Researcher: The target is a transporter substrate-binding domain-containing protein from Alphaproteobacteria.

Target sequence: MGLQFSLPYFFGGTQFMAHGDLGITEATELDGGTICVEAGTTIERISANYLSTLGVEHTMVSYESAAELRAAYVANRCDAFAGWGPNLAVLRATEIDNPDAHVILNDQLSSEPISAAMRQGDEEFVDVVNWMLAALLIAEEEGVTMANVEDMAANPPNPKVARLLGAEPGMGERLGLRDTWAREMIAAVGNFGEVYDRNLGANSPYKLDRGLNNLWSHGGVLYAPILD

Starting minibinder: MSEEERKAAIQAVIEILAAIAIMGYLLKKAEVKREAKEEGLSEEEKEKKLEEVKKELKEELEKLKEVYKKLNGDDDSDFFDYLFSLI

Modeller: All structures and binding changes here are computed predictions, not experimental observations.

Researcher: What do the binder substitutions Ala19→Glu, Leu26→Phe and Leu86→Tyr do?

Modeller: In helix 1, Ala19 touches target Phe10, and Leu26 meets target Trp84, Pro86 and Asn87. Leu86, in helix 3, also meets Trp84. The modelled interface improves, making this the current lead. The contacts don't explain why: Glu19 only grazes target Phe10 and Phe11, and neither new ring finds a steady partner.

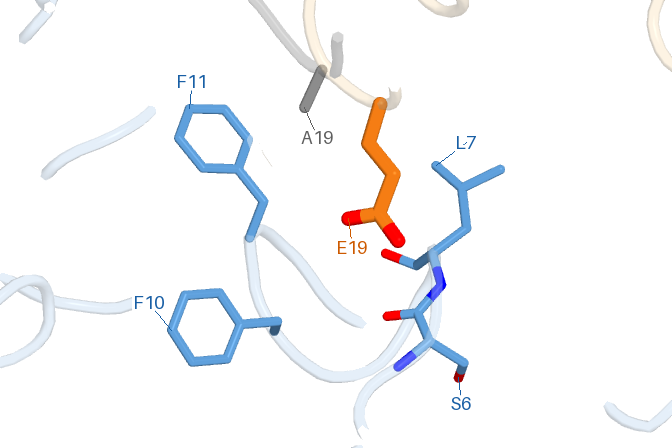
Ala19→Glu, with the old side chain gray, the new one orange, and target residues including Phe10 and Phe11 blue. The close-ups each come from a single predicted structure, whose polar contacts are dashed; the discussion ignores those that don't recur across predictions.

Researcher: What about adding Ala8→Glu, Val67→Ala and Lys70→Ala?

Modeller: Ala8, in helix 1, touches target Phe125. In helix 2, Val67 meets target Met185 and Ala188, and Lys70's backbone hydrogen-bonds to target Arg178. Predicted binding is about the same, so the lead stays. The pose shifts and Ala67 loosens its contacts, but Phe125 packing and the backbone bond survive, perhaps cushioning the change.

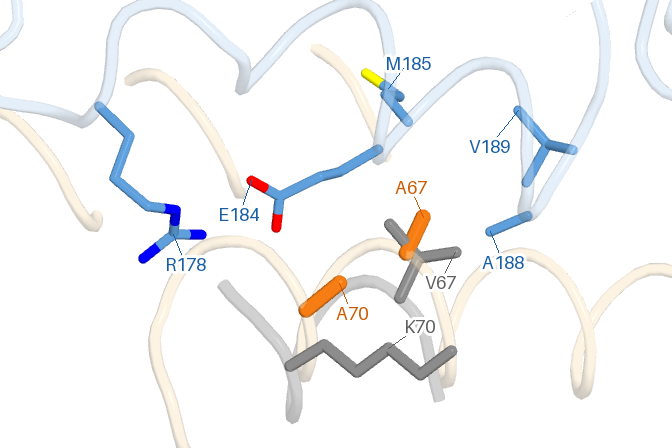
Val67→Ala and Lys70→Ala beside target Arg178, Met185 and Ala188.

Researcher: And Glu5→Leu, Ile14→Asp and Glu60→Pro?

Modeller: Glu5 lies near target Asp122, Ile14 brushes target Met185, and Glu60 forms a salt bridge with target Arg198. This candidate is expected to be a weaker binder. It docks differently, with Leu5 on target Val90 and Leu91, Asp14 hydrogen-bonded to target Tyr9, and Pro60 on target Phe125. Proline cannot keep the salt bridge and may distort helix 2.

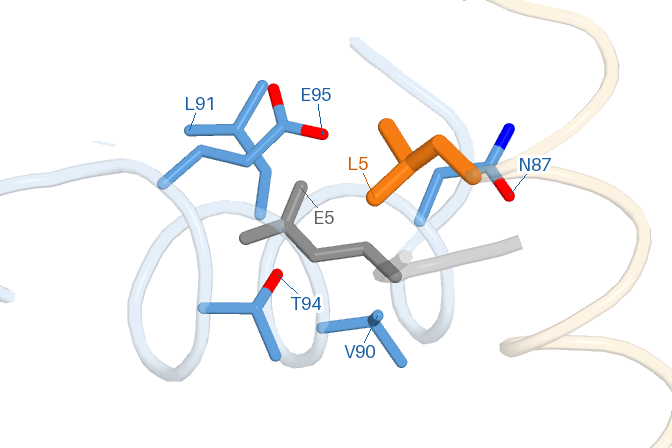
Glu5→Leu near target Val90 and Leu91, with the old binder overlaid on the new pose.

Researcher: How about Met23→Glu, Lys33→Tyr and Lys63→Arg?

Modeller: Met23 touches target Trp84, Pro86, Val90 and Leu200, Lys33 has no steady partner, and Lys63 skims target Ala188 and Val189. The combination is predicted to strengthen binding and becomes the current lead. In a shifted pose, Glu23 meets target Phe11, Gly12 and Pro86, Tyr33 reaches target Thr94, and Arg63 lies against target Val189 and Arg198. Added packing may outweigh repulsion between the arginines, though no substitution earns the credit alone.

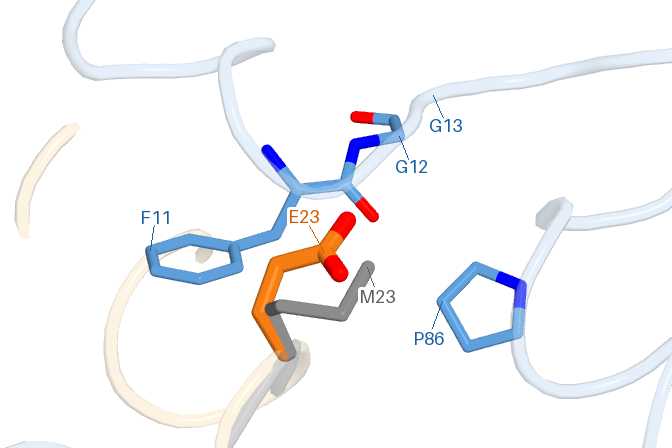
Met23→Glu beside target Phe11, Gly12 and Pro86, overlaid in the new pose.

Researcher: What happens with Ala8→Gly, Gly24→Ser and Lys28→Glu?

Modeller: Ala8 rests on target Phe125, Gly24 grazes target Asn199 and Leu200, and Lys28 touches target Pro205. The modelled interface deteriorates sharply. Ser24 and Glu28 gain backbone hydrogen bonds to target Tyr206, but Gly8 nearly loses Phe125. Glycine may loosen the helix, and reversing the charge at 28 may also cost.

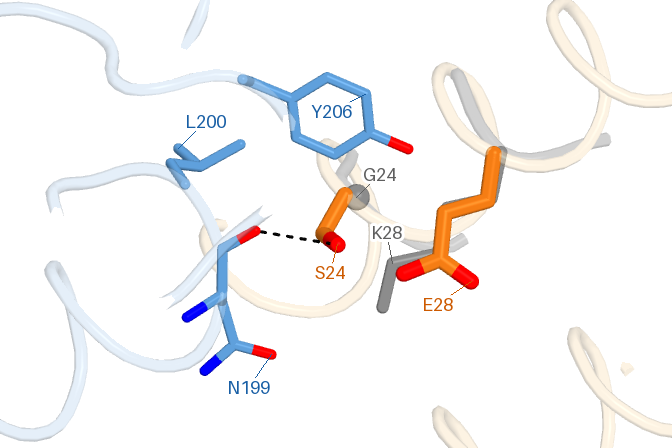
Lys28→Glu and Gly24→Ser near target Asn199, Leu200 and Tyr206, overlaid in the new pose.

Researcher: And Ala8→Glu, Glu15→Ser and Lys28→Arg?

Modeller: Ala8 and Lys28 have those same partners, while Glu15 lies against target Pro113 and Ile114. These substitutions are predicted to weaken binding. Glu8 keeps Phe125 and Arg28 hydrogen-bonds to the target backbone at Arg198 and Asn199, but binder Ser15 and Ile16 lose Ile114. Extra hydrogen bonds apparently guarantee no gain.

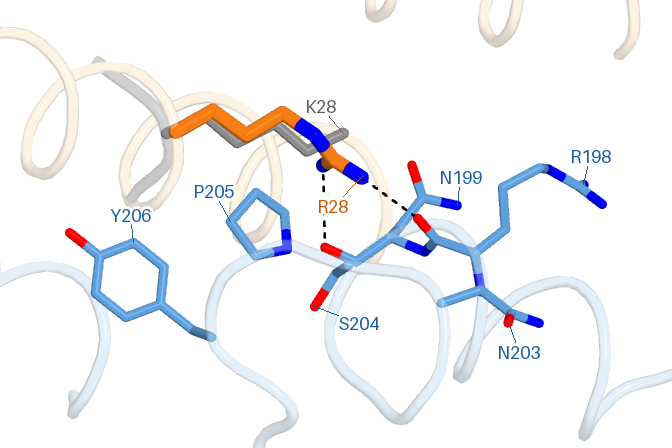
Lys28→Arg near target Arg198, Asn199 and Pro205, overlaid in the new pose.

Researcher: What if Glu15→Ser comes with Leu64→Phe and Glu66→Lys?

Modeller: Glu15 touches target Pro113 and Ile114, Leu64 touches target Val189, and Glu66 has no lasting contact. The modelled interface holds level, and the lead stays. Phe64 keeps Val189, while Ser15 and Lys66 lack steady partners, suggesting that Glu15's packing is dispensable.

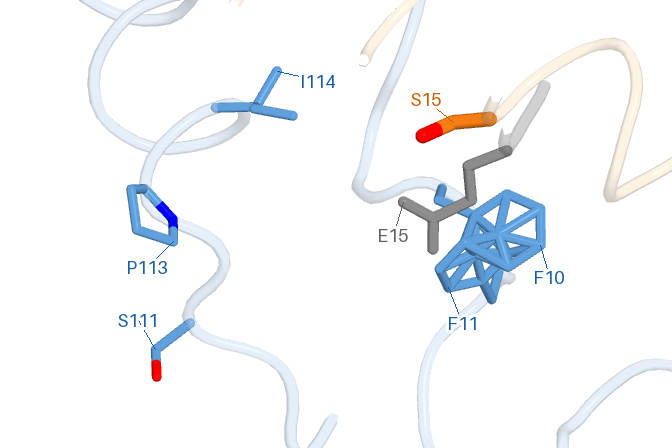
Glu15→Ser beside target Pro113 and Ile114.

Researcher: What about Arg6→Glu, Ile10→Val and Glu19→Leu?

Modeller: Arg6 lies against target Leu175 and Leu177, Ile10 skims target Met132 and Leu177, and Glu19 has no steady partner. This is expected to be a much weaker binder. Glu6 keeps only Leu177, binder Met1 also loses Leu175, and Val10 and Leu19 make only glancing contacts. Arginine's long side chain may suit that hydrophobic loop better.

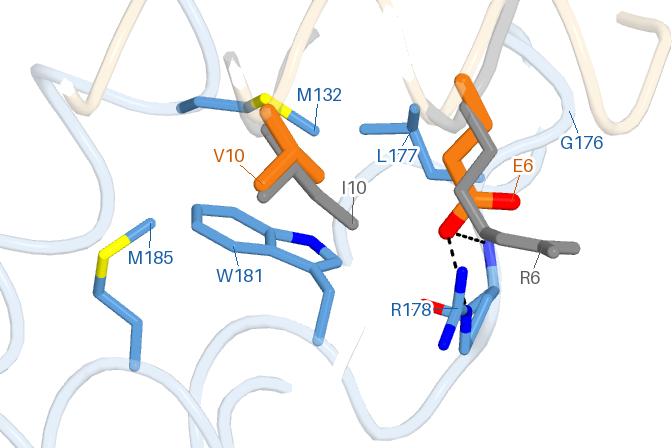
Arg6→Glu and Ile10→Val near target Met132 and Leu177, overlaid in the new pose.

Researcher: And Glu15→Ser and Leu64→Phe with Lys70→Ala?

Modeller: The original residues contact target Pro113 and Ile114, Val189, and Arg178, respectively. Binding is predicted to stay about the same, leaving the lead in place. Ser15 disengages, Phe64 keeps Val189, and Ala70 retains the Arg178 bond, presumably because it needs only the binder's backbone.

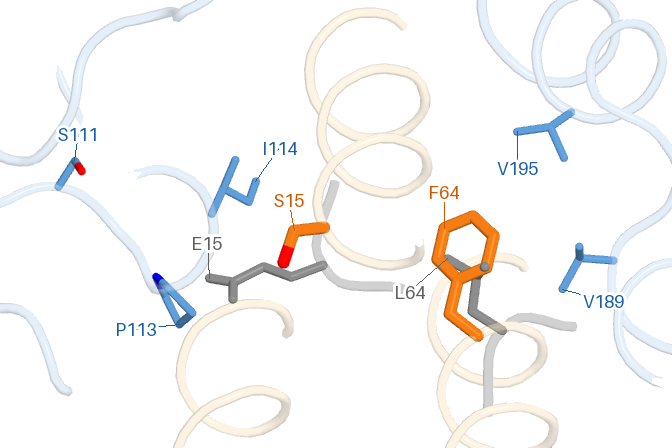
Glu15→Ser and Leu64→Phe with target Pro113, Ile114 and Val189.

Researcher: How do Ala8→Phe, Glu23→Tyr and Lys28→His fare?

Modeller: On the target, Ala8 meets Phe125, Glu23 meets Phe11, Gly12 and Pro86, and Lys28 meets Pro205. The modelled interface deteriorates. Phe8 and His28 keep their partners, but Tyr23 trades Phe11 and Gly12 for target Leu200. Leaving that loop may contribute.

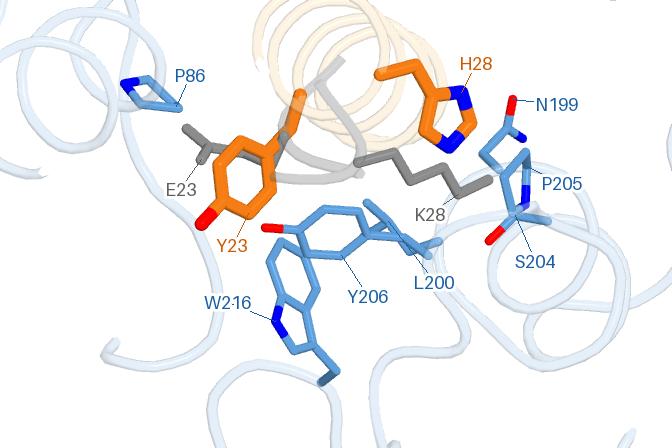
Glu23→Tyr and Lys28→His near target Pro86, Leu200 and Pro205.

Researcher: And Glu15→Asn, Lys28→Gln and Tyr33→Thr?

Modeller: The originals touch target Pro113 and Ile114, Pro205, and Thr94, respectively. A weaker binder is expected. Asn15 hydrogen-bonds to target Glu112, Gln28 keeps Pro205, and Thr33 hydrogen-bonds to target Glu95. These polar contacts may not repay the lost tyrosine packing.

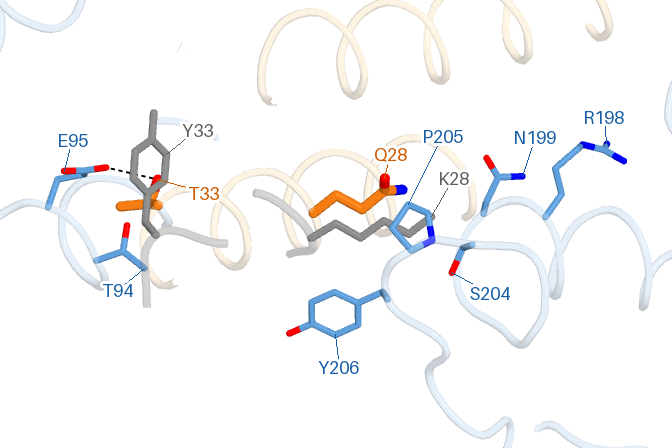
Lys28→Gln and Tyr33→Thr near target Thr94, Glu95 and Pro205.

Researcher: What about Leu17→Phe, Glu23→Asp and Glu60→Pro?

Modeller: Leu17 sits against target Leu136, Phe192 and Val195, Glu23 meets the target's Phe11 loop, and Glu60 bonds with target Arg198 and Asn199. The set is predicted to weaken binding greatly. No reliable pose emerges, so crowding at 17 or a proline-bent helix is only conjecture.

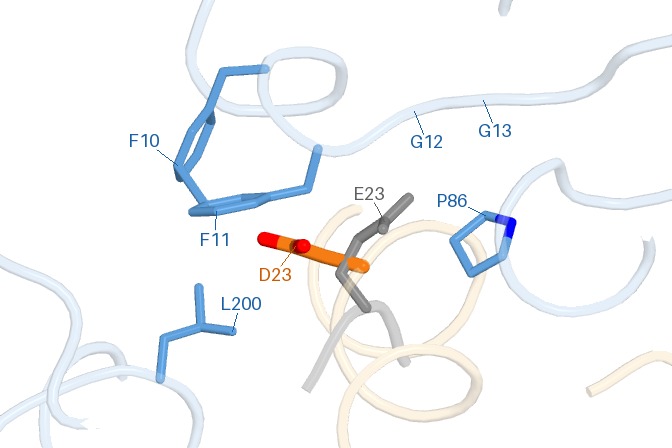
Glu23→Asp near target Phe11, Gly12 and Pro86, with the variant overlaid on the earlier pose.

Researcher: And Ala8→Glu, Leu17→Ala and Phe26→Val?

Modeller: Ala8 touches target Phe125, Leu17 occupies that same hydrophobic patch, and Phe26 meets target Pro86 and Asn87 in the current lead. This candidate is expected to be a far weaker binder, and its placement is too uncertain to assign contacts. Shrinking residues 17 and 26 plausibly removes needed nonpolar surface.

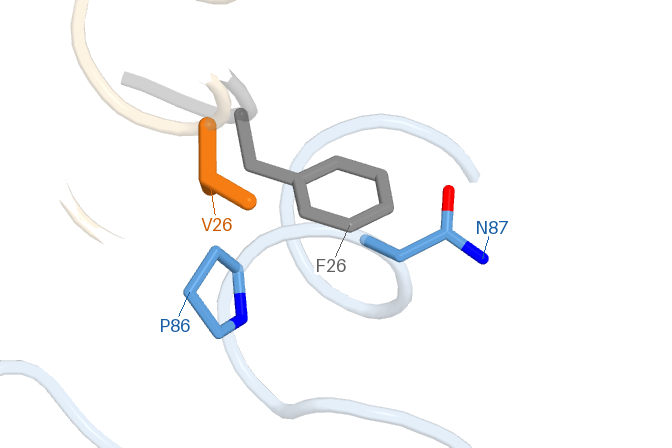
Phe26→Val beside target Pro86 and Asn87, overlaid on the earlier pose.

Researcher: What do Glu5→Lys, Ala12→Leu and Glu19→Arg do?

Modeller: Glu5 brushes target Phe125, Ala12 nestles against target Ile114, Phe125 and Val129, and Glu19 lacks steady contact. The modelled interface deteriorates. Lys5 gains a salt bridge with target Asp122, Leu12 adds target Ala117 and Met118, and Arg19 reaches Ile114. However, binder Met1, Arg6 and Ala8 lose contacts, so the gains may displace the start of helix 1.

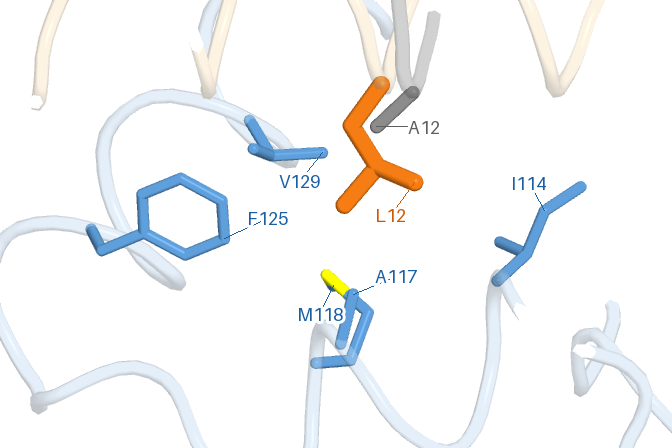
Ala12→Leu among target Ile114, Ala117, Met118, Phe125 and Val129.

Researcher: How about Ala8→Pro, Ala12→Lys and Lys70→Arg?

Modeller: Both alanines meet the target's Phe125 patch, and Lys70 bonds to target Arg178. Predicted binding is essentially unchanged, so the lead stays. Pro8 only grazes Phe125 and Lys12 loses target Ile114, while Arg70 adds a hydrogen bond to target Glu184's backbone. Gains and losses may cancel.

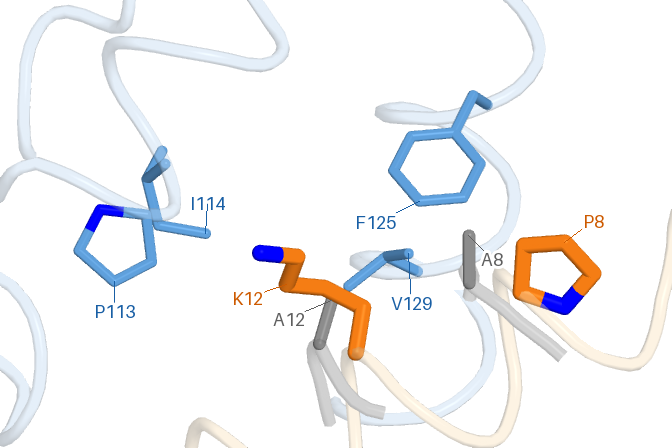
Ala12→Lys and Ala8→Pro near target Ile114, Phe125 and Val129.

Researcher: And Leu27→Glu, Glu60→Asn and Val67→Ile?

Modeller: On the target, Leu27 touches Tyr206, Glu60 engages Arg198 and Asn199, and Val67 meets Met185 and Ala188. The modelled interface neither improves nor deteriorates appreciably. Glu27 keeps Tyr206 and hydrogen-bonds to target Ser204, while Ile67 adds target Glu184. Asn60 hydrogen-bonds to both former partners, possibly replacing the salt bridge.

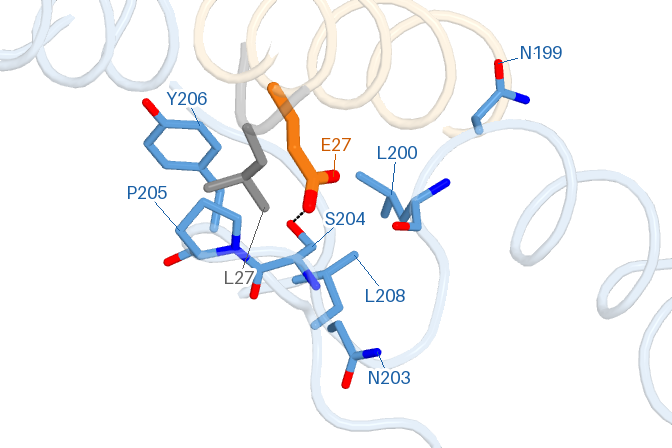
Leu27→Glu beside target Ser204 and Tyr206.

Researcher: Which design comes out best overall?

Modeller: The fourth candidate, carrying Ala19→Glu, Met23→Glu, Leu26→Phe, Lys33→Tyr, Lys63→Arg and Leu86→Tyr. It is expected to be a stronger binder than the start, with a confidently predicted interface in which Tyr86 touches target Trp84.

Final sequence: MSEEERKAAIQAVIEILAEIAIEGYFLKKAEVYREAKEEGLSEEEKEKKLEEVKKELKEELERLKEVYKKLNGDDDSDFFDYLFSYI

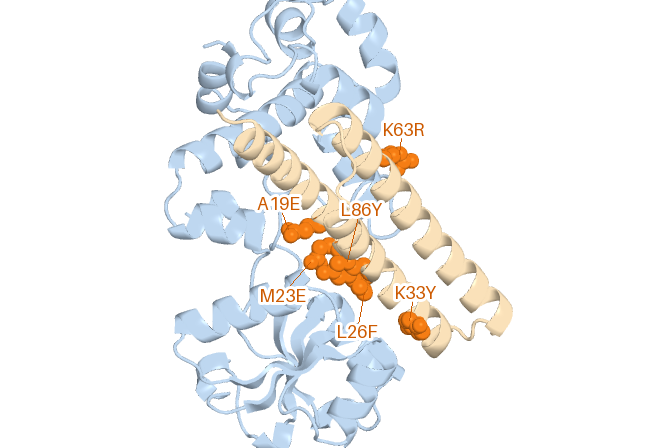
The final complex, with the target pale blue, the binder pale orange and the changed side chains as orange spheres.

Researcher: What does this target want from a binder?

Modeller: The predictions favor a nonpolar face on helix 1: Ala12, Val13 and Ile16 along the target patch around Ile114 and Val129, then Leu17 and Ile20 against target Phe192. Around that core, they favor a long Arg6, glutamate at 23 and aromatics at 26 and 33. Helix 2 suits a hydrogen-bonding residue at 60, arginine at 63 and nonpolar side chains at 64 and 67, while binder positions 15 and 70 tolerate change.

Because substitutions come in groups, individual blame is uncertain. Still, the predictions favor avoiding proline at 60 and keeping binder Leu17, Glu19, Glu23 and Lys28, since every candidate replacing one of them is expected to bind more weakly, even when it gains hydrogen bonds.